Substitutions in an antibody Fv against a TlpA family disulfide reductase

The target, a TlpA family protein disulfide reductase from Polyangiaceae: MRSPLVAALLFALLLPSCSGGKNGGPTAPTSDGGGSTAPEGGGAASSGGGTSKGNAPDFTLPTLDGKNVSLSDYAGKSVVLIDFWATTCDPCLVEMPHIVALYEKYKAQGFVVLAVSLDGPETRSQVSSIVHDKKMTFPVLLDEETSVVARYNPKKDMPFSVLIDKNGSIVKKMSGYNPGDEEKLAAEVEKLLK

The starting Fv: VH: QVQLVQSGAEVKKPGASVKVSCKASGYTSPQEYDHWVRQAPGQGLEWMGRILSLGNIIKYAPRLQDRVTMTRDTSTSTVYMELSSLRSEDTAVYYCARTTYYYDYRNDVWGQGTTVTVSS VL: DVVMTQSPLSLPVTLGQPASISCKSSQSYNPFLQKRQFNWFQQRPGQSPRRLIYKVSNRDSGVPDRFSGSGSGTDFTLKISRVEAEDVGVYYCMQYGSTSDTFGQGTRLEIK

Structure prediction before any mutation:
């Protein structure tokens, strides 16, 4: 018989269209996969004792201009926000001006942003263009093989970011972006800076 | 629960334009993707474009980008899709669909569809 | 433009038998974005489409557990462990792309 692609001309029936449309509101997972006091996720773990409550896993990645940057250049010294993004992630791009503003406000007090792009080589020029247009003056690193993000983000949610305290411990993992989240993040950063 | 109600059926001549509305009732999410999808008689679904409420980020299907315009009126919770320079092959049912943003896409809500017929 | 190719396009199934629908993407996306970008939809006769599976393998609320999704890279699969009469309809895979979204051609599931 022929494909059923002929149908669907009208939704003129009184049938309810949402028999399964309501999602039971599973919240974002607790940030315990890399959170404060509970066991942090193994994907984010570089921890003594093999729990998800660990020090942030170290990494070394190239910047856009080929310089190597390691998390350990900053972690243990500064409050660090690792921001995983891609040129193709619409919510990441909406969030980025807020991250830039946060960095400009707190950088003199020891706040560092490491913006880790998940773009492959085919979109690297677009990474450069966005970095320029959004005035991203913090280090922008390339995780083109997605090997670093895989250690932090086992659920593969985007946007995704990790907040690390001055002792190098993961304080919070954040998935998604909603308006107002930038104010909550600013309060967390301020608290960690004392 | 959000419901999407679309404007009524349209009959148009080739060369004209059509503007279909999609009004959301109920909760307004701070991050919503509104999609437009069409289905020609006997054919599959064709994605036309999406708009992200946050930041008004709009993407169009490359085949339609020169003829489609999507707009949003936040005061009425309504999204519009306008397709210009209509041809007979634009005859289709036009759906709007809304998803809650990117990281879990928990909501999936579709409008009832709007039939647009393009004939001479 | 990413092309999503479904197989088979027509799937006659006996009630109670399993069904499997394949979808192949013409491009491999960043693995962290593919799961968020890959969904399955069902369109029953005379109805608007509805999502069954989001992020490759997550069932929407109210979708029976006989539906499952899997895949990675360019290859994705929807399985129905035991087909029921209410499963008649057309099934579409869909990717949420960075620049555009794309549906597969559809697979018509029919009861023999």
């Amino acid at each position: 018989m022929r494909s059923p692609l002929v149908a669907a001309l009208l939704f003129a029936l009184l049938l309810p269209s949402c028999s399964g449309g309501k999602n039971g509101g599973p919240t974002a997972p607790t940030s315990d996969g890399g959170g404060s006091t509970a066991p942090e996720g193994g994907g984010a773990a570089s921890s003594g004792g093999g729990t998800s409550k660990g020090n942030a896993p170290d990494f070394t990645l190239p910047t856009l201009d080929g310089k190597n940057v390691s998390l350990s250049d900053y972690a243990g010294k500064s409050v660090v926000l690792i921001d995983f993004w891609a040129t193709t992630c619409d919510p990441c791009l909406v969030e980025m001006p807020h991250i830039v503003a946060l960095y400009e406000k707190y950088k003199a007090q020891g706040f560092v942003v490491l913006a880790v792009s998940l773009d492959g080589p085919e979109t690297r020029s677009q990474v450069s263009s966005i970095v320029h247009d959004k005035k991203m003056t913090f280090p922008v690193l390339l995780d083109e093989e997605t090997s670093v993000v895989a250690r932090y983000n086992p659920k593969k949610d985007m946007p995704f970011s990790v907040l690390i305290d001055k002792n190098g411990s993961i304080v919070k993992k954040m998935s998604g972006y909603n308006p107002g989240d930038e104010e909550k993040l600013a309060a967390e950063v301020e608290k960690l800076l004392k | 629960q959000v419901q999407l109600v679309q404007s009524g059926a349209e009959v148009k001549k080739p060369g004209a334009s059509v503007k279909v509305s999609c009004k959301a009732s109920g909760y307004t999410s701070p991050q919503e993707y509104d999609h437009w999808v069409r289905q020609a008689p006997g054919q599959g679904l064709e994605w036309m474009g999406r708009i992200l409420s946050l930041g008004n980020i709009i993407k169009y299907a490359p085949r339609l980008q020169d003829r489609v315009t999507m707009t949003r009126d936040t005061s009425t919770s309504t999204v519009y899709m306008e397709l210009s320079s209509l041809r007979s092959e634009d005859t289709a049912v036009y759906y709007c669909a809304r998803t809650t943003y990117y990281y879990d896409y928990r909501n999936d809500v579709w409008g009832q569809g709007t039939t647009v017929t393009v004939s001479s | 433009d990413v092309v999503m190719t479904q197989s088979p396009l027509s799937l006659p199934v006996t009630l109670g038998q399993p069904a499997s629908i394949s979808c192949k993407s013409s491009q491999s996306y960043n693995p962290f974005l593919q799961k968020r970008q890959f969904n399955w939809f069902q369109q029953r006769p005379g109805q608007s489409p509805r999502r069954l599976i989001y992020k490759v393998s997550n069932r929407d609320s109210g979708v029976p557990d006989r539906f499952s999704g899997s895949g990675s890279g360019t290859d994705f699969t929807l399985k129905i462990s035991r087909v029921e009469a209410e499963d008649v309809g057309v099934y579409y895979c869909m990717q949420y792309g960075s620049t555009s979204d794309t549906f597969g051609q559809g697979t018509r599931l029919e009861i023999k």

Numbering is sequential along each chain. Binder residues are always marked heavy or light, and unmarked residues belong to the target. At the start, the heavy chain covers D90, V94, M158 and the loop from G176 to P179. The light chain reaches T88, D157 and a patch around L118, T146, V149 and K156. Every structure and binding outcome here is computed from a model of the interface, not measured.

Round 1 makes heavy D104P, at a CDR-H3 aspartate with no consistent target contact. Predicted affinity rises sharply, and this becomes the current lead. The proline makes no lasting contact either, but the Fv shifts and heavy Y103 gains a backbone-to-backbone hydrogen bond with M158. Proline restricts the backbone, so it may hold the loop in a shape suited to that pairing.

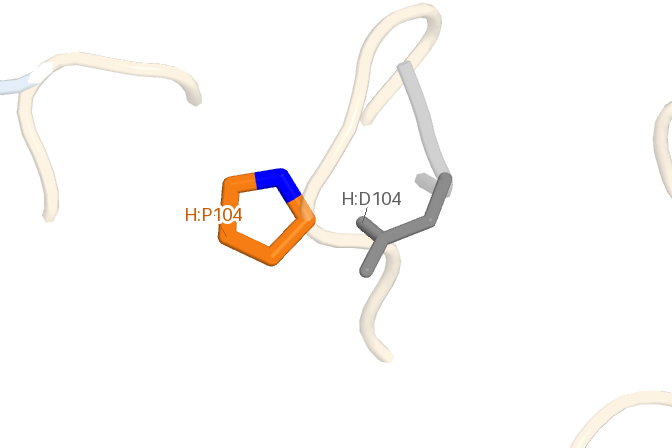
Heavy D104P, with the old side chain gray and the new one orange; target residues, blue in close-ups, are too distant to appear. Dashes in these pictures mark polar contacts in a single prediction; the description keeps to bonds found in a majority of the models.

Round 2 pairs heavy Q31N with heavy R106Y. The glutamine hydrogen-bonds to N178 and the Y177 backbone, while the arginine has no regular target partner. The modelled interaction gets much weaker. The asparagine keeps those bonds and the tyrosine stays unengaged, so local contacts do not explain the loss, though the Fv docks differently.

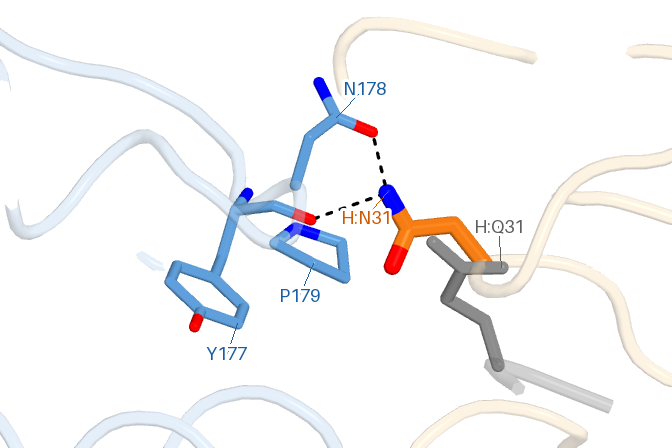
Heavy Q31N beside target Y177, N178 and P179.

Round 3 combines heavy Q31N, at the Y177 loop, with heavy Y102F and heavy Y103S. Heavy Y102 hydrogen-bonds to the T88 backbone and lies against C89, P91 and M158, and heavy Y103 rests on D157 and S175. The set is expected to reduce affinity. The phenylalanine keeps the packing without the hydrogen bond, the serine bonds to S175 and the M158 backbone, and the asparagine loses its bonds. Any of these substitutions could be responsible.

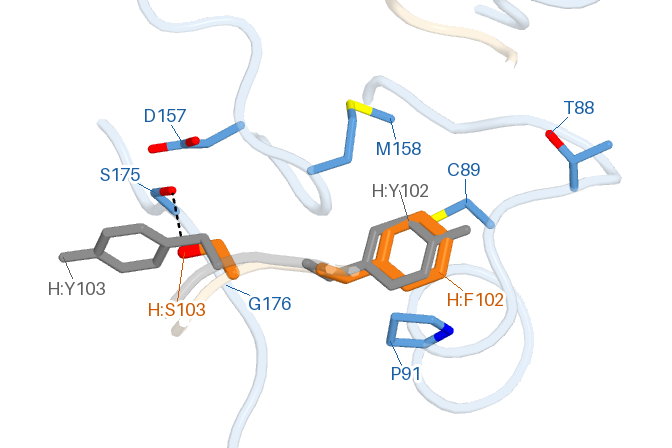
Heavy Y102F and heavy Y103S with target T88, C89, P91, D157, M158 and S175.

Round 4 tries heavy Y103T, replacing the ring on D157 and S175, with light P31Q, where the proline grazes T146. Predicted affinity falls. The threonine keeps the old contacts, reaches G176 and hydrogen-bonds to D157, while the glutamine finds no partner. The extra contacts may not repay the loss of the ring or of the proline's stiffness.

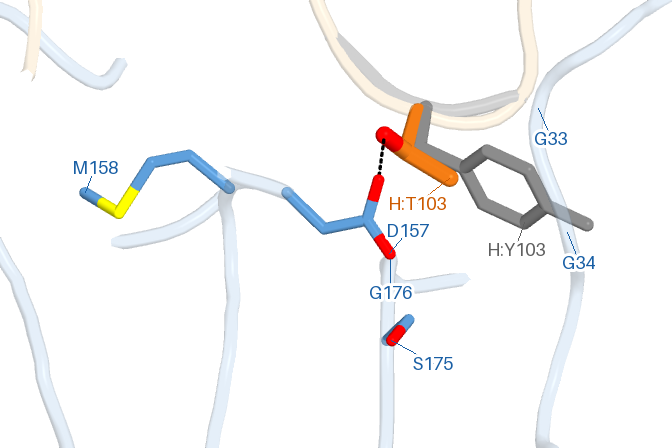
Heavy Y103T among target D157, M158, S175 and G176.

Round 5 makes heavy G55A and heavy Y105W. The glycine only brushes V94, and the tyrosine skims K156, D157 and M158. This variant is less likely to bind, by the model. The tryptophan hydrogen-bonds to D157, but heavy L54 leaves P91 and V94, and heavy Q31 loses its N178 bond. Added bulk may nudge the heavy chain out of place.

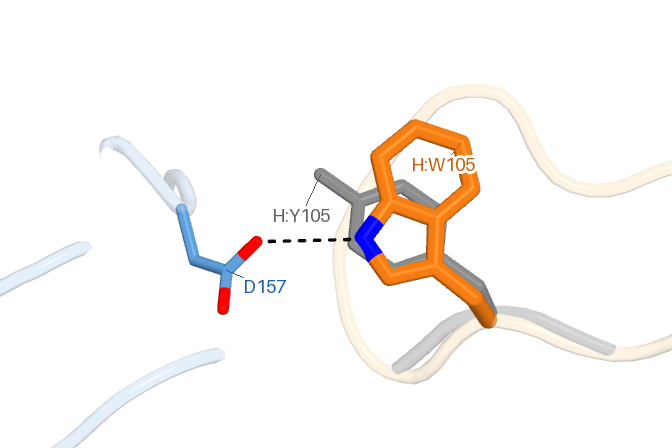
Heavy Y105W next to target D157.

Round 6 joins heavy L52F, at a leucine resting on D90, to heavy Y102F and heavy Y103S, at the tyrosines contacting M158. The combination is predicted to destabilize the complex severely. Heavy F52 spreads over D90, P91 and V94, but heavy F102 hardly reaches the target and heavy S103 disengages. Losing the CDR-H3 grip probably outweighs the new packing.

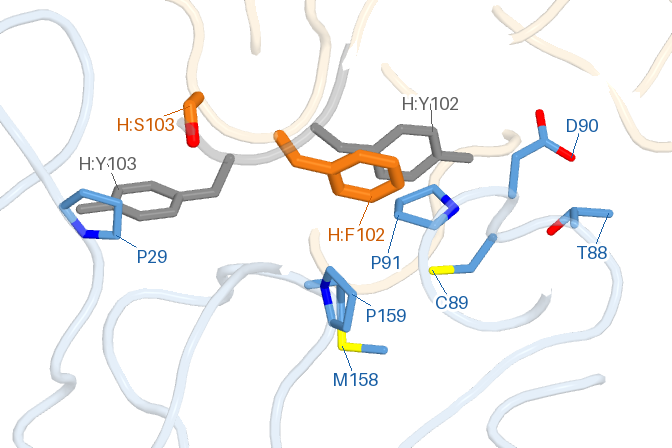
Heavy Y102F and heavy Y103S with target T88 to P91, M158 and P159.

Round 7 tests heavy Q31D, at the glutamine bonded to Y177 and N178, with light F32L. That CDR-L1 phenylalanine nestles among T146, V149, A150, N153 and K156. Predicted affinity drops steeply. The aspartate loses the hydrogen bonds and the leucine just grazes E145 and T146, suggesting that both ends of the interface loosen.

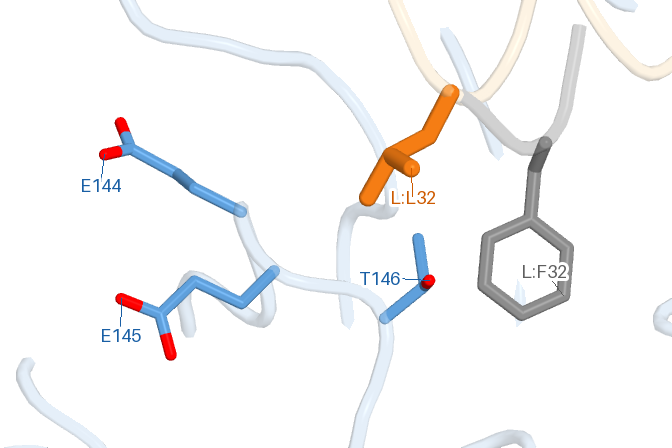
Light F32L near target E144, E145 and T146.

Round 8 takes heavy L52F alone, enlarging the side chain on D90. Predicted affinity is essentially unchanged, so the current lead stays. The ring picks up P91 as heavy L54 gives it up, which looks like an even trade.

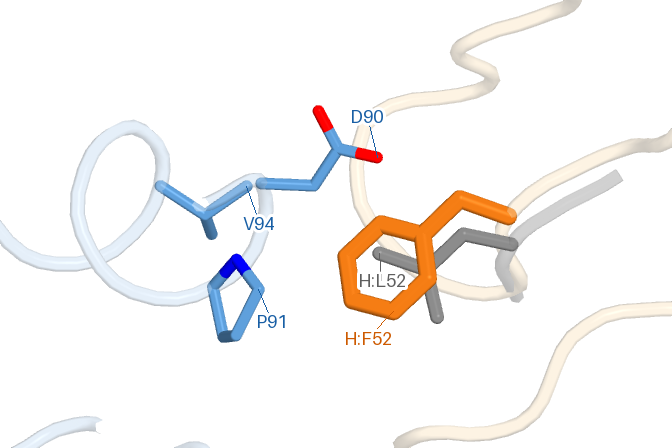
Heavy L52F with target D90, P91 and V94.

Round 9 couples heavy Y102F, at the tyrosine bonded to T88, with heavy Y105P, at the one skimming K156 to M158. The pair is expected to reduce affinity greatly. Heavy F102 merely brushes G176, the proline sits clear, and heavy Y103 loses its backbone bond to M158. A proline at this position may distort the loop.

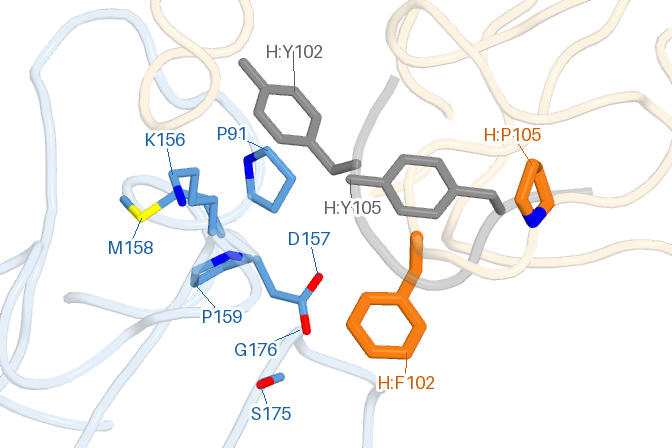
Heavy Y102F and heavy Y105P with target P91, K156 to P159, S175 and G176.

Round 10 makes heavy L54Y, light F32I and light K55D. The leucine covers P91, V94, Y177 and P179, the phenylalanine fills the V149 patch, and the lysine bonds to the K155 backbone and forms a salt bridge with D157. By the model, binding becomes far less likely. The tyrosine adds a hydrogen bond to Y177, but the isoleucine retains only K156 and the aspartate loses the lysine's contacts. Placing an acid near D157 plausibly contributes.

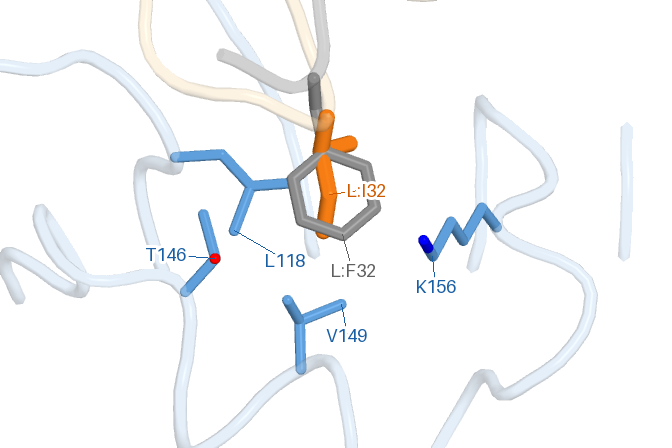
Light F32I with target L118, T146, V149 and K156.

Round 11 brings heavy Y33R, at a tyrosine hydrogen-bonded to D90, together with light F32L in the V149 patch. The modelled interaction weakens greatly. The arginine forms a salt bridge with D90, but the Fv sits differently and the leucine scarcely meets T146 and K156. Again, a smaller aliphatic side chain seems unable to fill this patch.

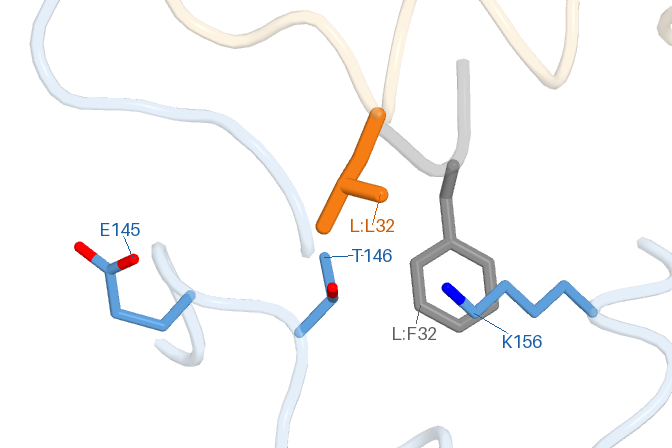
Light F32L near target E145, T146 and K156.

Round 12 is heavy I57Y, at an isoleucine lying against D90. Predicted affinity declines. The tyrosine also reaches L93 and V94, but the Fv moves, parting heavy Q31 from its N178 bond, heavy L54 from P91 and light S98 from T88. The larger ring apparently gains local contact at the expense of overall fit.

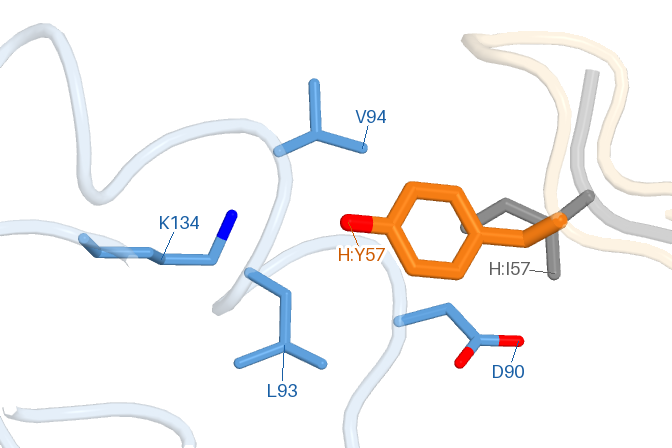
Heavy I57Y with target D90, L93, V94 and K134.

Round 13 combines heavy Q31N, heavy L52F and heavy Y102F, whose old residues meet the Y177 loop, D90 and the T88 to P91 region respectively. The set is expected to enhance affinity and becomes the current lead. Heavy N31 keeps the Y177 backbone bond, heavy F52 covers D90, P91 and V94, and heavy F102 lies on C89 and P91. The rings may jointly bury the nonpolar surface around P91, though no single substitution can take the credit. Rounds 3 and 6 each had two of these plus heavy Y103S, which casts suspicion on that serine.

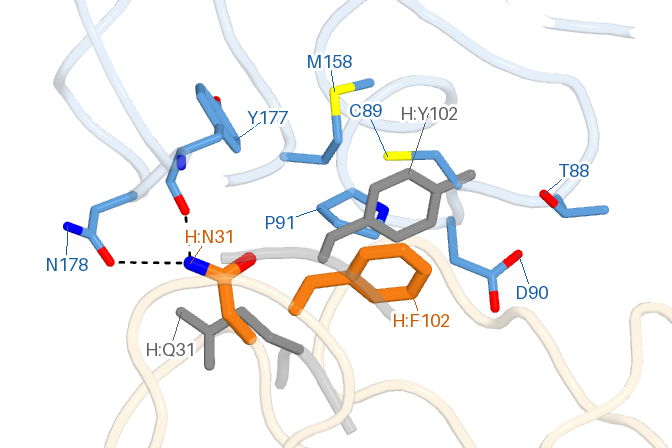
Heavy Y102F and heavy Q31N with target T88 to P91, M158, Y177 and N178.

Round 14 makes light P31E and light R36L. The proline now has no steady partner, and the arginine grazes K156. The pair is predicted to stabilize the complex and is carried forward. The glutamate stays free, while the leucine settles on M158. Light N30 gains T146 and a bond to the E144 backbone, and light K35 meets K156, although some T88 contacts go. Covering the methionine and reducing positive charge near K156 could both help.

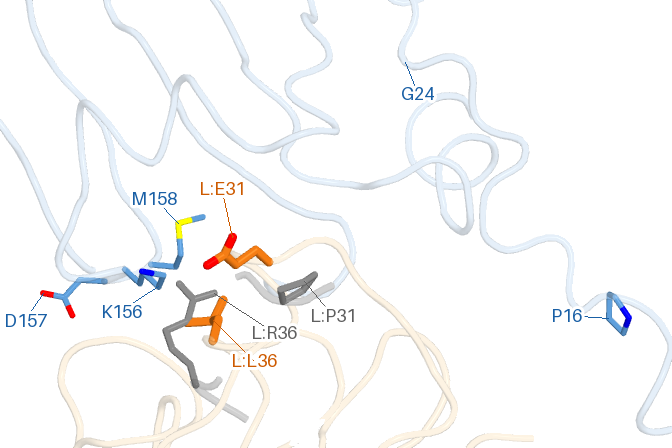
Light R36L and light P31E with target K156, D157 and M158.

Round 15 tries heavy R50Y, at an arginine now only marginally touching D90. The modelled interaction holds about level, and the substitution is not kept. The tyrosine hydrogen-bonds to D90, a gain perhaps offset by light Q37 losing its packing against T88.

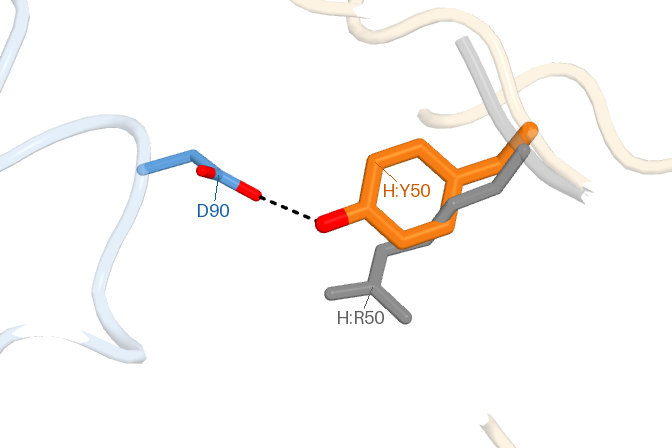
Heavy R50Y beside target D90.

Round 16 pairs heavy Y103S, at the ring on D157 and S175, with light F32W, at the ring now touching L118, T146, V149, K156 and M158. Predicted affinity goes down. The tryptophan keeps those contacts and adds N153, whereas the serine retains only the M158 backbone bond. Lost tyrosine packing is the likelier cause, though the tryptophan is not tested alone.

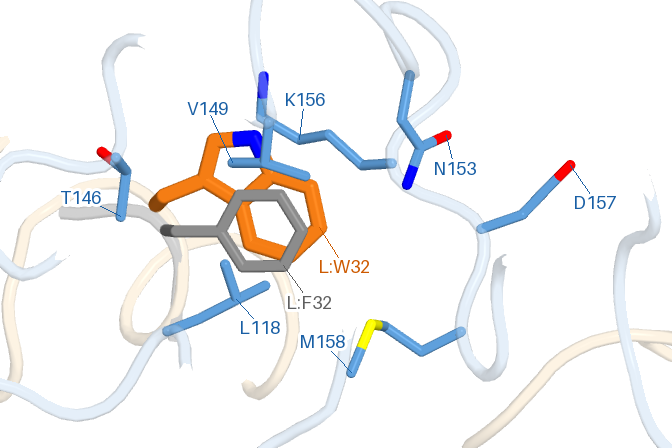
Light F32W among target L118, T146, V149, N153, K156 and M158.

Round 17 makes heavy F102V, light N30Y and light K55Y. The phenylalanine covers C89, P91 and M158, the asparagine bonds to the L118 and E144 backbones, and the lysine engages K155, K156 and D157. The model makes this variant far less likely to bind. The valine keeps only P91, light Y30 disengages and light Y55 just brushes K156. Tyrosine probably cannot reproduce either set of polar contacts, and valine looks too short.

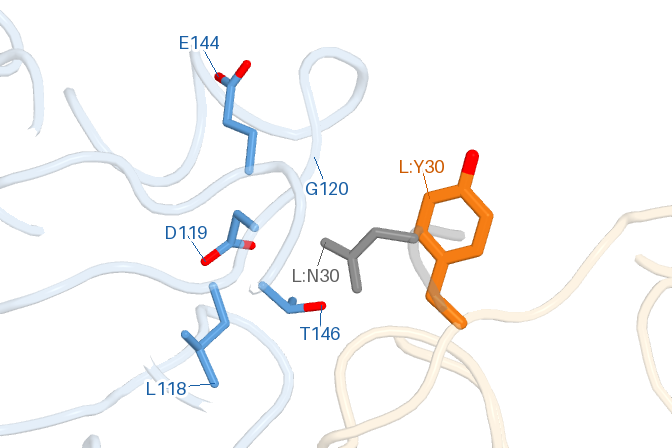
Light N30Y with target L118, D119, G120, E144 and T146.

The best design is the one from round 14, with predicted affinity far above the start. It carries heavy Q31N, heavy L52F, heavy Y102F, heavy D104P, light P31E and light R36L.

Its sequence: VH: QVQLVQSGAEVKKPGASVKVSCKASGYTSPNEYDHWVRQAPGQGLEWMGRIFSLGNIIKYAPRLQDRVTMTRDTSTSTVYMELSSLRSEDTAVYYCARTTYFYPYRNDVWGQGTTVTVSS VL: DVVMTQSPLSLPVTLGQPASISCKSSQSYNEFLQKLQFNWFQQRPGQSPRRLIYKVSNRDSGVPDRFSGSGSGTDFTLKISRVEAEDVGVYYCMQYGSTSDTFGQGTRLEIK

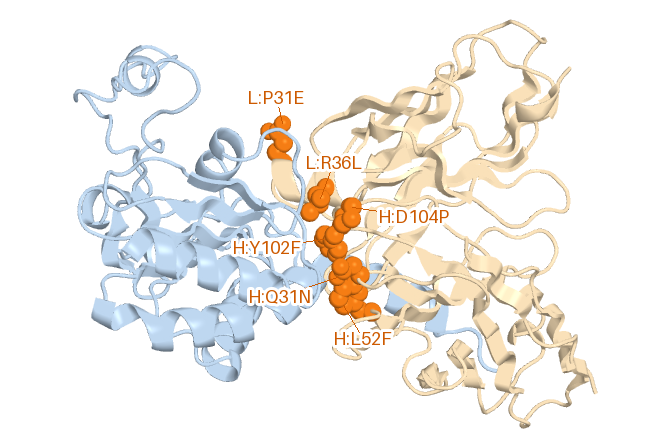
The whole final complex, with the target pale blue, the binder pale orange and side chains that differ from the start as orange spheres.

The predictions favor nonpolar cover over P91, V94 and M158, supplied by heavy F52, heavy L54, heavy F102 and light L36. They also favor heavy Y103 lying on D157 and S175 with its backbone paired to M158, apparently supported by heavy P104, and light F32 in the V149 patch. Around this core they favor well-placed polar groups: amides at heavy N31 and light N30 for exposed target backbone, heavy Y33 for D90, light Q37 for T88, and the positive charge of light K55 for D157.

They disfavor tyrosine in place of heavy I57. With less certainty, because these changes come in combinations, they also disfavor shrinking heavy F102, heavy Y103 or light F32, replacing light N30 or light K55, and swapping heavy Y105 for proline. On this target, a new contact seems to help only when the CDR-H3 pairing and the light chain's hold survive with it.